# Designing a minibinder against a helix and strand edge of an HTH domain-containing protein

This site on an HTH domain-containing protein posed a mixed chemical problem. A helix bearing both charged and nonpolar side chains lay beside a β-strand, so a binder faced greasy surface interspersed with polar groups that would need new partners once water was displaced.

Target sequence: MANPPARIPTEIREIADAISGGKVKNAKMEWKDDGSMIFSADSPDGTARITMQKHEFAGIRREERIDISKPKDKTERLERVKILRQQGKTQTEISHYTMTSQKTVSNDIRELKEQGLLDE

Starting binder, 94 residues: SIHIDIDAVPKDEDELDRLLKRIASDNDDDDTITITINADVVRLLKPDGGGDDDSIPDFIVWVIQKVIELIPEFGKKHKKVFIYFYDSDDIASQ

A model of the two together, with the target as the first chain:
């Protein structure tokens, strides 16, 4: 059983504690021009990724959390790539949601098309 | 984008503030600013003085808060700001 994903810290102090204690790796924070903030980090063993997007405006607080596990094998990866592509996700988004390089995602999409599993 | 590595802990909050304001001023024309912090280096740095038990998390909070304060000073509403705390095993091996 893979290690459980790291819990998303909800405040800056919790993020700092997780980074300082090695509870997450490759933590990234992005502030967008619409006022939203995205936090992303990987579990220490590289098998899980968590992403949280937070947007506050006009007295409304909106938060989204996405927990991602690394695909166990090529079969699981191809199935996830197919589903995400059918949902209209870009290759960059698929790379993020599969924890897989964009080059591998591009190759996966080509393979799925050759197999008749994607029309685009 | 512009990558800025932090390789030393500023001695106080005013020094960090001046550093980040200089970076923001030097990059006023860019749409994207990336501040890259080697998490392994930060974990090895311990500022001298009174915040010993939580000095590393306090420093990280401090950096994040200062970056947030600088977003309005970039002069463009559409600038994107990233902070990336990346891990490097090579530094820890020293």
């Amino acid at each position: 059983m893979a290690n459980p994903p790291a819990r998303i810290p909800t405040e800056i102090r919790e993020i700092a504690d997780a980074i300082s204690g090695g509870k997450v790796k490759n933590a990234k924070m992005e502030w967008k021009d619409d006022g939203s903030m995205i936090f992303s980090a990987d579990s220490p063993d590289g098998t899980a990724r968590i992403t949280m997007q937070k947007h506050e405006f006009a007295g409304i607080r909106r938060e989204e959390r996405i927990d991602i596990s690394k695909p166990k094998d090529k079969t699981e990866r191809l199935e996830r790539v197919k589903i995400l592509r059918q949902q209209g996700k870009t290759q960059t988004e698929i790379s993020h949601y599969t924890m897989t390089s964009q080059k591998t995602v591009s190759n996966d999409i080509r393979e799925l098309k050759e197999q008749g599993l994607l029309d685009e | 984008s512009i990558h800025i590595d932090i390789d030393a802990v500023p001695k106080d909050e005013d020094e960090l503030d001046r550093l980040l304001k200089r970076i923001a001023s030097d990059n006023d024309d860019d749409d994207t600013i990336t501040i890259t912090i080697n998490a392994d280096v930060v974990r090895l740095l311990k500022p001298d003085g009174g915040g010993d038990d939580d000095s590393i998390p306090d420093f990280i909070v401090w950096v994040i808060q200062k970056v947030i304060e600088l977003i309005p000073e970039f002069g463009k509403k559409h600038k994107k700001v990233f902070i990336y705390f990346y891990d490097s095993d090579d530094i820890a091996s020293q």

All structures and outcomes here were computed by structure prediction, and none was measured. Mutations always refer to the binder, and each mutant was made from and compared with the current lead, initially the starting design.

## R43L+K77H+F85V

Binder Arg43 hydrogen-bonded to the backbone of target Ile19 and touched Ser20. Binder Phe85 rested against that isoleucine and paired backbones with target Ala27, while Lys77 had no steady contact. The R43L+K77H+F85V variant was one to drop, predicted to bind far worse. It could not be placed reliably on the target. Losing either the arginine's bond or the ring's bulk could have been responsible.

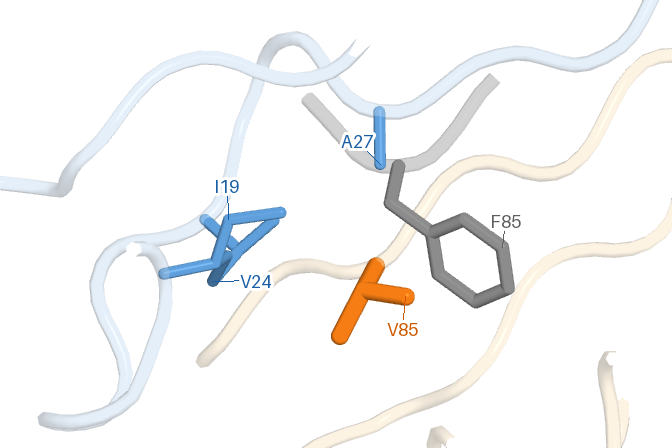
F85V beside target Ile19, Val24 and Ala27, with the old side chain gray, the new one orange and target residues blue. The close-ups each come from a single predicted structure, whose polar contacts are dashed; the description keeps to bonds found in a majority of the models.

## R43H+I60F

This mutant replaced Arg43 along with Ile60, which sat against target Ala16, Ile19 and Ser20. Predicted affinity after R43H+I60F stood far below that of the current lead. No trustworthy complex emerged. Histidine may have fallen short of the target backbone, or phenylalanine may have crowded the helices.

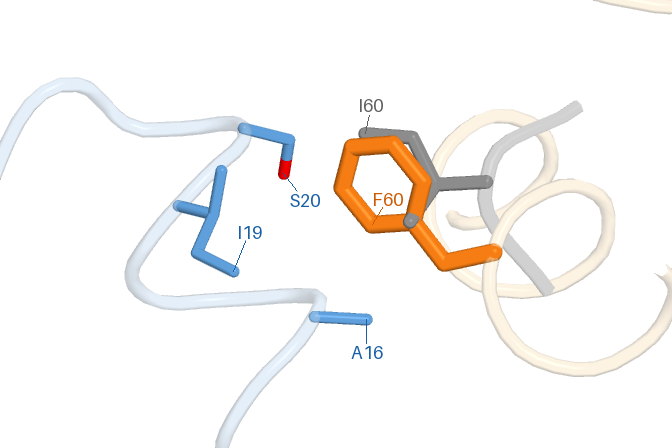
I60F near target Ala16, Ile19 and Ser20.

## V61I+Q65M+V81L

Binder Val61 touched target Ile12 and Arg13, Gln65 had no stable partner, and Val81 met target Trp31 through packing and a backbone bond. What V61I+Q65M+V81L did was leave predicted binding about as it was, so the lead stayed. Ile61 now touched target Ile8 and Ala16, and Met65 reached target Pro5. Leu81 kept only the backbone bond, and binder Pro57 left target Ser20, so gains and losses may have cancelled.

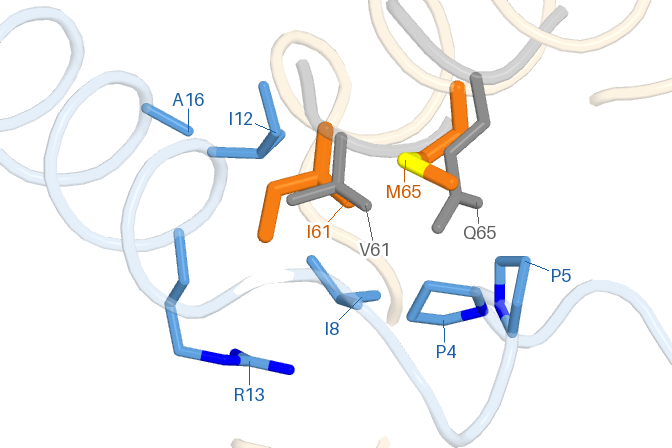
V61I and Q65M among target Pro5, Ile8, Ile12, Arg13 and Ala16.

## P57S

Pro57, in the binder's fourth helix, leaned on target Ser20. The complex with the P57S variant was predicted to hold together more tightly, and this mutant became the current lead. Ser57 lay against target Ala16 and Asp17 and hydrogen-bonded to the latter, while binder Asp87 gained a backbone bond to target Asn26. The likely benefit was a donor for the target's carboxylate, something proline cannot supply.

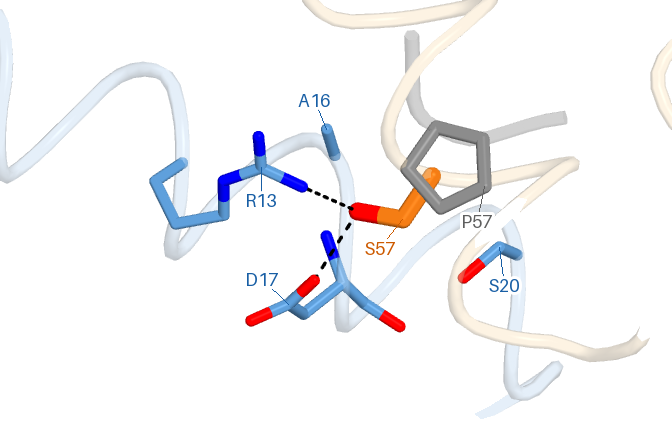
P57S beside target Arg13, Ala16, Asp17 and Ser20.

## I83R

Ile83, on the binder's second strand, paired backbones with target Met29 and nestled against Trp31. The binder with I83R was predicted to underperform the current lead by a wide margin. Its placement was uncertain, but burying a charge in this nonpolar seam was probably costly.

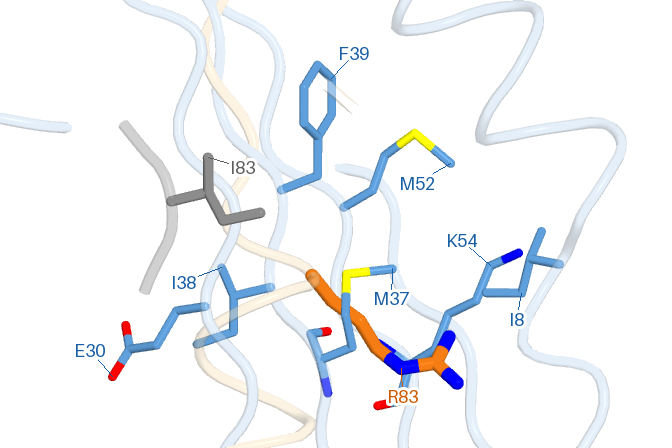
I83R laid onto the earlier design's pose, with target residues including Glu30, Met37, Phe39 and Met52.

## D87V

Asp87, in a binder loop, touched target Lys25 and hydrogen-bonded with Asn26. Our calculations indicated that D87V disfavored complex formation. Val87 lay against target Ile19 instead. Binder Arg43 lost its bond to that residue, and binder Asp90 its salt bridge to target Lys25. The new packing and a bond from binder Asp53 to target Ser20 apparently did not compensate.

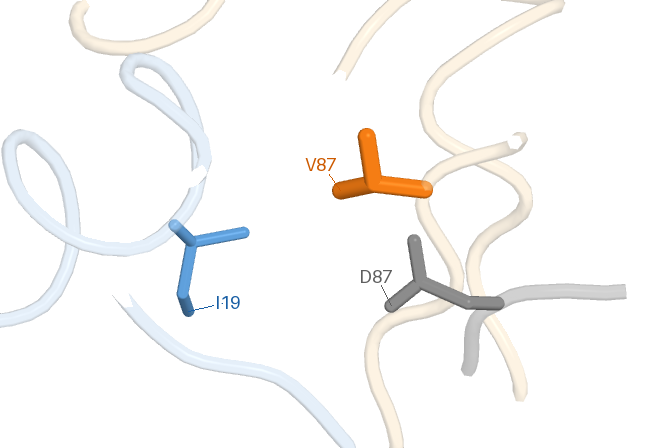
D87V near target Ile19, with the old binder laid onto the new pose.

## R43W+E69I+Y84T

Binder Arg43 held the backbone of target Ile19, Glu69 had no regular contact, and Tyr84 bonded to target Asn26 while lying across it and Lys28. The R43W+E69I+Y84T variant was a discard, expected to bind far worse. Neither Trp43 nor Ile69 engaged the target, Thr84 only grazed it, and binder Asp87 lost its contacts. Polar attachments seemed to have loosened in more than one place.

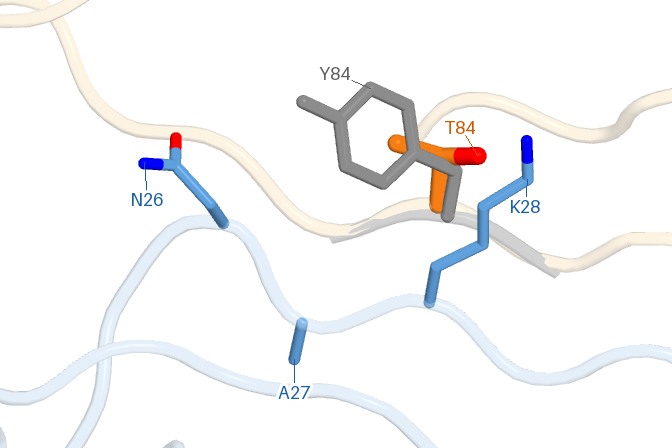
Y84T opposite target Asn26, Ala27 and Lys28.

## R43K

Here Arg43, the binder's link to the backbone of target Ile19, changed alone. Computed affinity after R43K fell far below that of the current lead. Lys43 made no lasting contact, and nothing else was lost. Positive charge was therefore insufficient, suggesting that the bond depended on arginine's reach and flat guanidinium group.

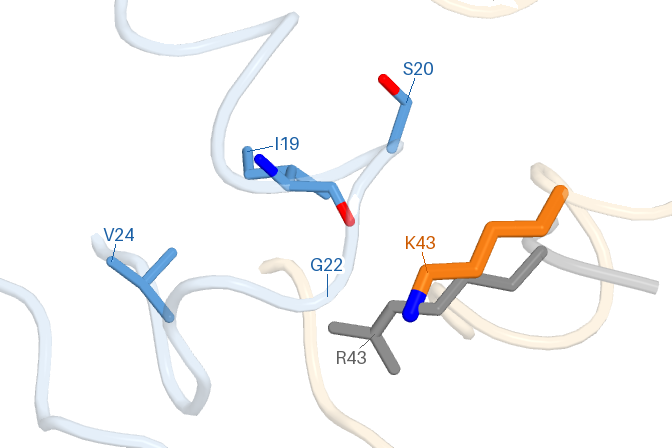
R43K near target Ile19, Ser20, Gly22 and Val24.

## R43Y+E69G+F82N

Binder Arg43 and the noncontacting Glu69 changed with Phe82, which covered target Lys28 and Glu30. The effect of R43Y+E69G+F82N was to reduce predicted binding. Tyr43 merely brushed target Gly22, Gly69 stayed clear, and Asn82 kept both neighbors. The missing arginine bond was the likeliest cause, though the contacts did not explain why the loss was milder than with lysine.

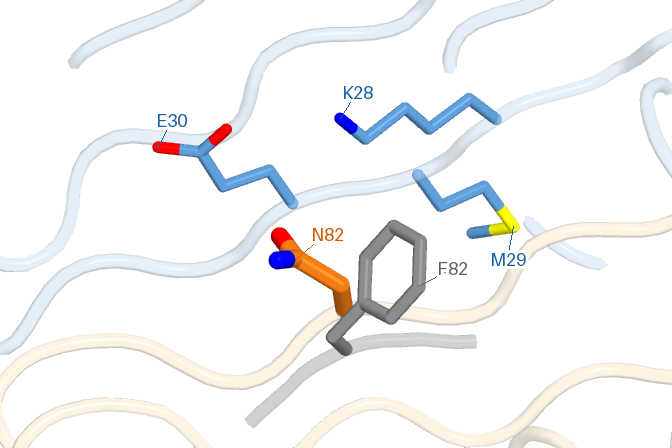
F82N opposite target Lys28, Met29 and Glu30.

## R43L+K66R+K80F

Alongside Arg43, this mutant replaced Lys66, which had no steady partner, and Lys80, which lay against target Lys32. The modelled R43L+K66R+K80F complex was less tightly bound than the current lead's. Phe80 preserved that packing, but Leu43 and Arg66 made no sustained contact. Binder Phe82 left target Lys28, and binder Asp87 lost part of its hold. Removing Arg43 was again a plausible cause.

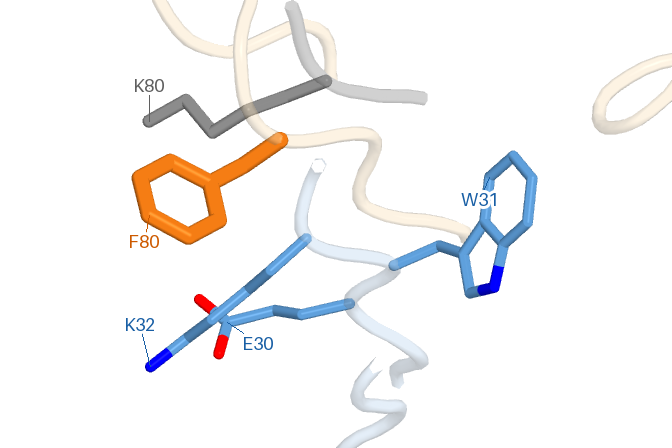
K80F beside target Glu30, Trp31 and Lys32.

## K80Q

Binder Lys80, the neighbor of target Lys32, next changed alone. The binder with K80Q roughly matched the current lead in predicted binding and was not carried forward. Gln80 kept the same contact, implying that the charge mattered little in this design.

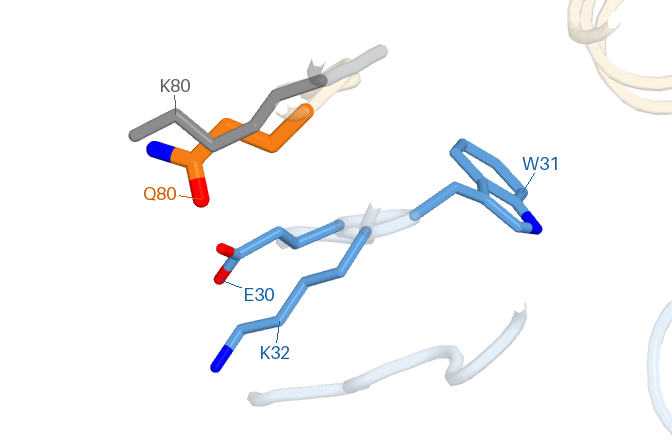
K80Q beside target Glu30, Trp31 and Lys32.

## I71V+F82H+F85M

Binder Ile71 touched target Trp31, Phe82 covered target Lys28 and Glu30, and Phe85 met target Ile19 and Ala27. Our calculations indicated that I71V+F82H+F85M strongly disfavored complex formation. No dependable arrangement was found. Thinner nonpolar packing was a possible reason, but no single mutation could be blamed.

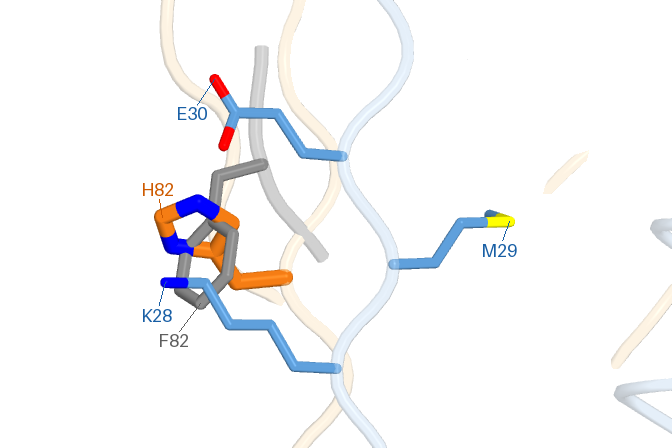
F82H opposite target Lys28, Met29 and Glu30.

## F82N+I83L

On the binder strand, Phe82 faced target Lys28 and Glu30, while Ile83 bonded to the backbone of target Met29 and touched Trp31. The F82N+I83L variant was a keeper, predicted to bind better, and became the current lead with P57S retained. The old contacts survived, Leu83 added packing against target Met29, and binder Val67 reached target Trp31. Leucine may have fitted the seam better, although neither mutation was tested alone.

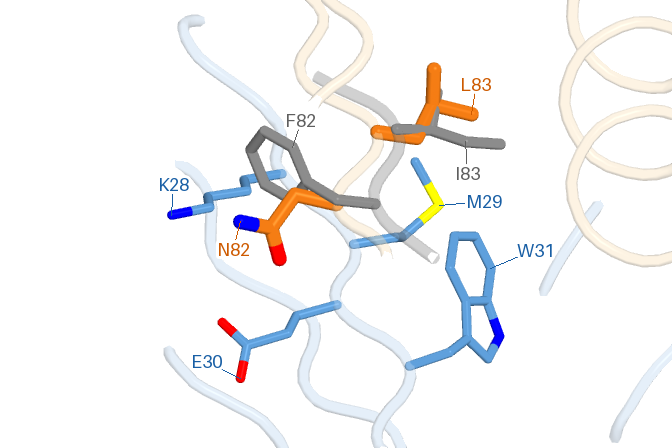
I83L and F82N along target Lys28, Met29, Glu30 and Trp31.

## R43K+K80T+Y86N

Binder Arg43 still bonded to target Ile19, Lys80 now touched target Glu30 and Lys32, and Tyr86 skimmed target Asn26. Predicted affinity after R43K+K80T+Y86N stood far below that of the current lead. The complex was too uncertain to interpret. R43K had caused a large drop by itself and could have sufficed here.

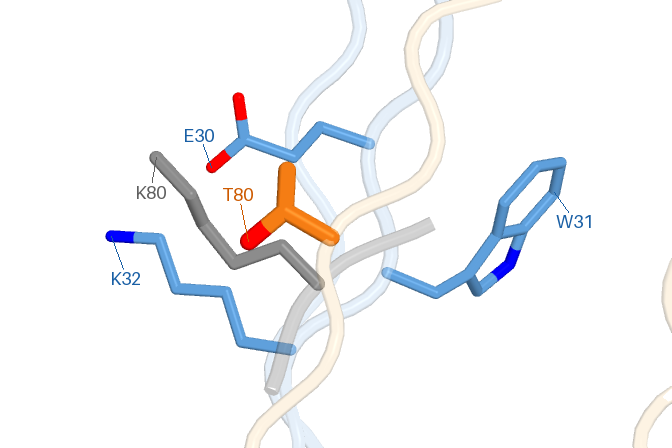
K80T laid onto the earlier design's pose, near target Glu30, Trp31 and Lys32.

## P10I+I68Q+N82I

Pro10, in the binder's first helix, had no steady target contact. Binder Ile68 touched target Ile12 and Trp31, and Asn82 faced target Lys28 and Glu30. What P10I+I68Q+N82I did was boost predicted binding, making it the current lead.

Ile10 remained unengaged, Gln68 only grazed the old partners, and Ile82 kept both neighbors. Binder Arg43 gained a bond to the backbone of target Val24, while Leu83 and Phe85 stopped packing against target Met29. That bond or isoleucine's preference for strands may have helped, but the contributions could not be separated.

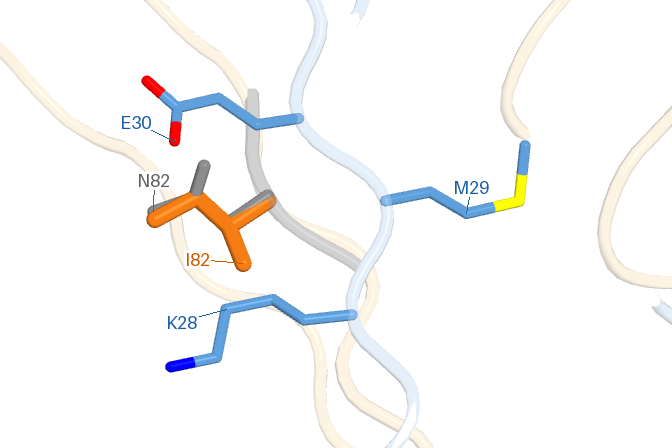
N82I opposite target Lys28, Met29 and Glu30.

## K79Q+D87V

In the loops flanking the binder strand, Lys79 paired backbones with target Asp33, and Asp87 held target Lys25 and Asn26. The K79Q+D87V complex was computed to be far weaker than the current lead's. Gln79 scarcely reached its partner, and Val87 kept only the lysine contact. Binder Arg43 lost its backbone bonds, although Val81 gained packing against target Trp31. Both D87V mutants thus disengaged Arg43, suggesting that the aspartate helped position this end of the interface.

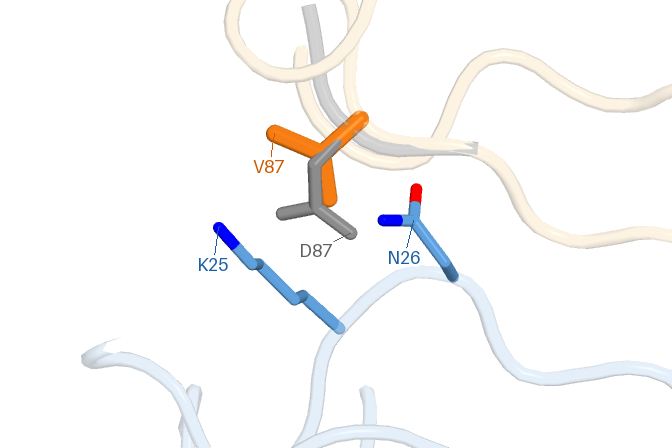
D87V beside target Lys25 and Asn26.

## Y84R

Binder Tyr84 lay across target Asn26 and Lys28. The binder with Y84R was predicted to underperform the current lead. Arg84 touched only the lysine, while binder Asp53 gained a backbone bond to target Ser20. Losing the ring's broad face and bringing like charges together probably outweighed that gain.

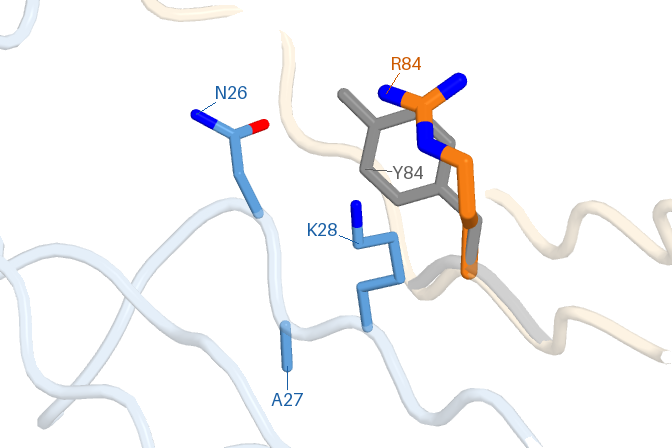
Y84R opposite target Asn26, Ala27 and Lys28.

## The final design and what the target wants

The best design carried P10I+P57S+I68Q+F82I+I83L. It had a confidently modelled interface and was predicted to bind far better than the start.

Final sequence: SIHIDIDAVIKDEDELDRLLKRIASDNDDDDTITITINADVVRLLKPDGGGDDDSISDFIVWVIQKVQELIPEFGKKHKKVILYFYDSDDIASQ

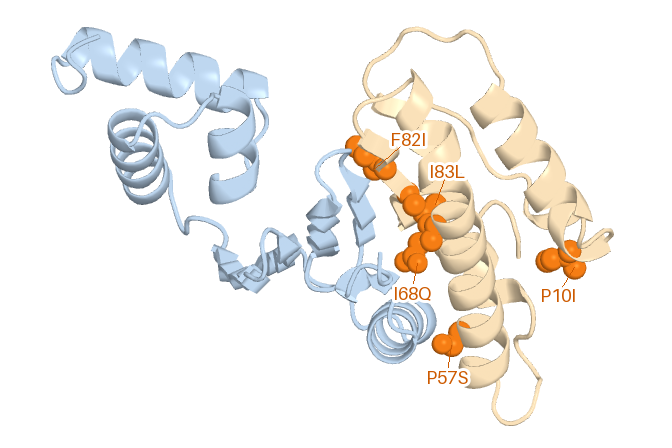
The final complex, with the target pale blue, the binder pale orange and side chains that differ from the start as orange spheres.

The predictions favored a binder that extended the target's sheet, with the backbones of Lys79, Val81, Leu83 and Phe85 paired to target Asp33, Trp31, Met29 and Ala27, respectively. Nonpolar side chains at binder positions 60, 61, 64, 67, 71, 83 and 85 covered the patch around target Ile12, Ile19 and Trp31. Several of these were never varied alone.

Around that core, the predictions favored arginine at binder position 43 for the backbones of target Ile19 and Val24, serine at 57 for target Arg13 and Asp17, tyrosine at 84 over target Asn26 and Lys28, and aspartate at 87 for target Asn26. Binder Asp58 formed a salt bridge with target Arg13 but went untested. Binder position 80 accepted glutamine, and improved designs carried glutamine at 68 and asparagine or isoleucine at 82.

The predictions argued against arginine at binder positions 83 and 84 and valine at 87. Most consistently, they argued against replacing Arg43, even with lysine.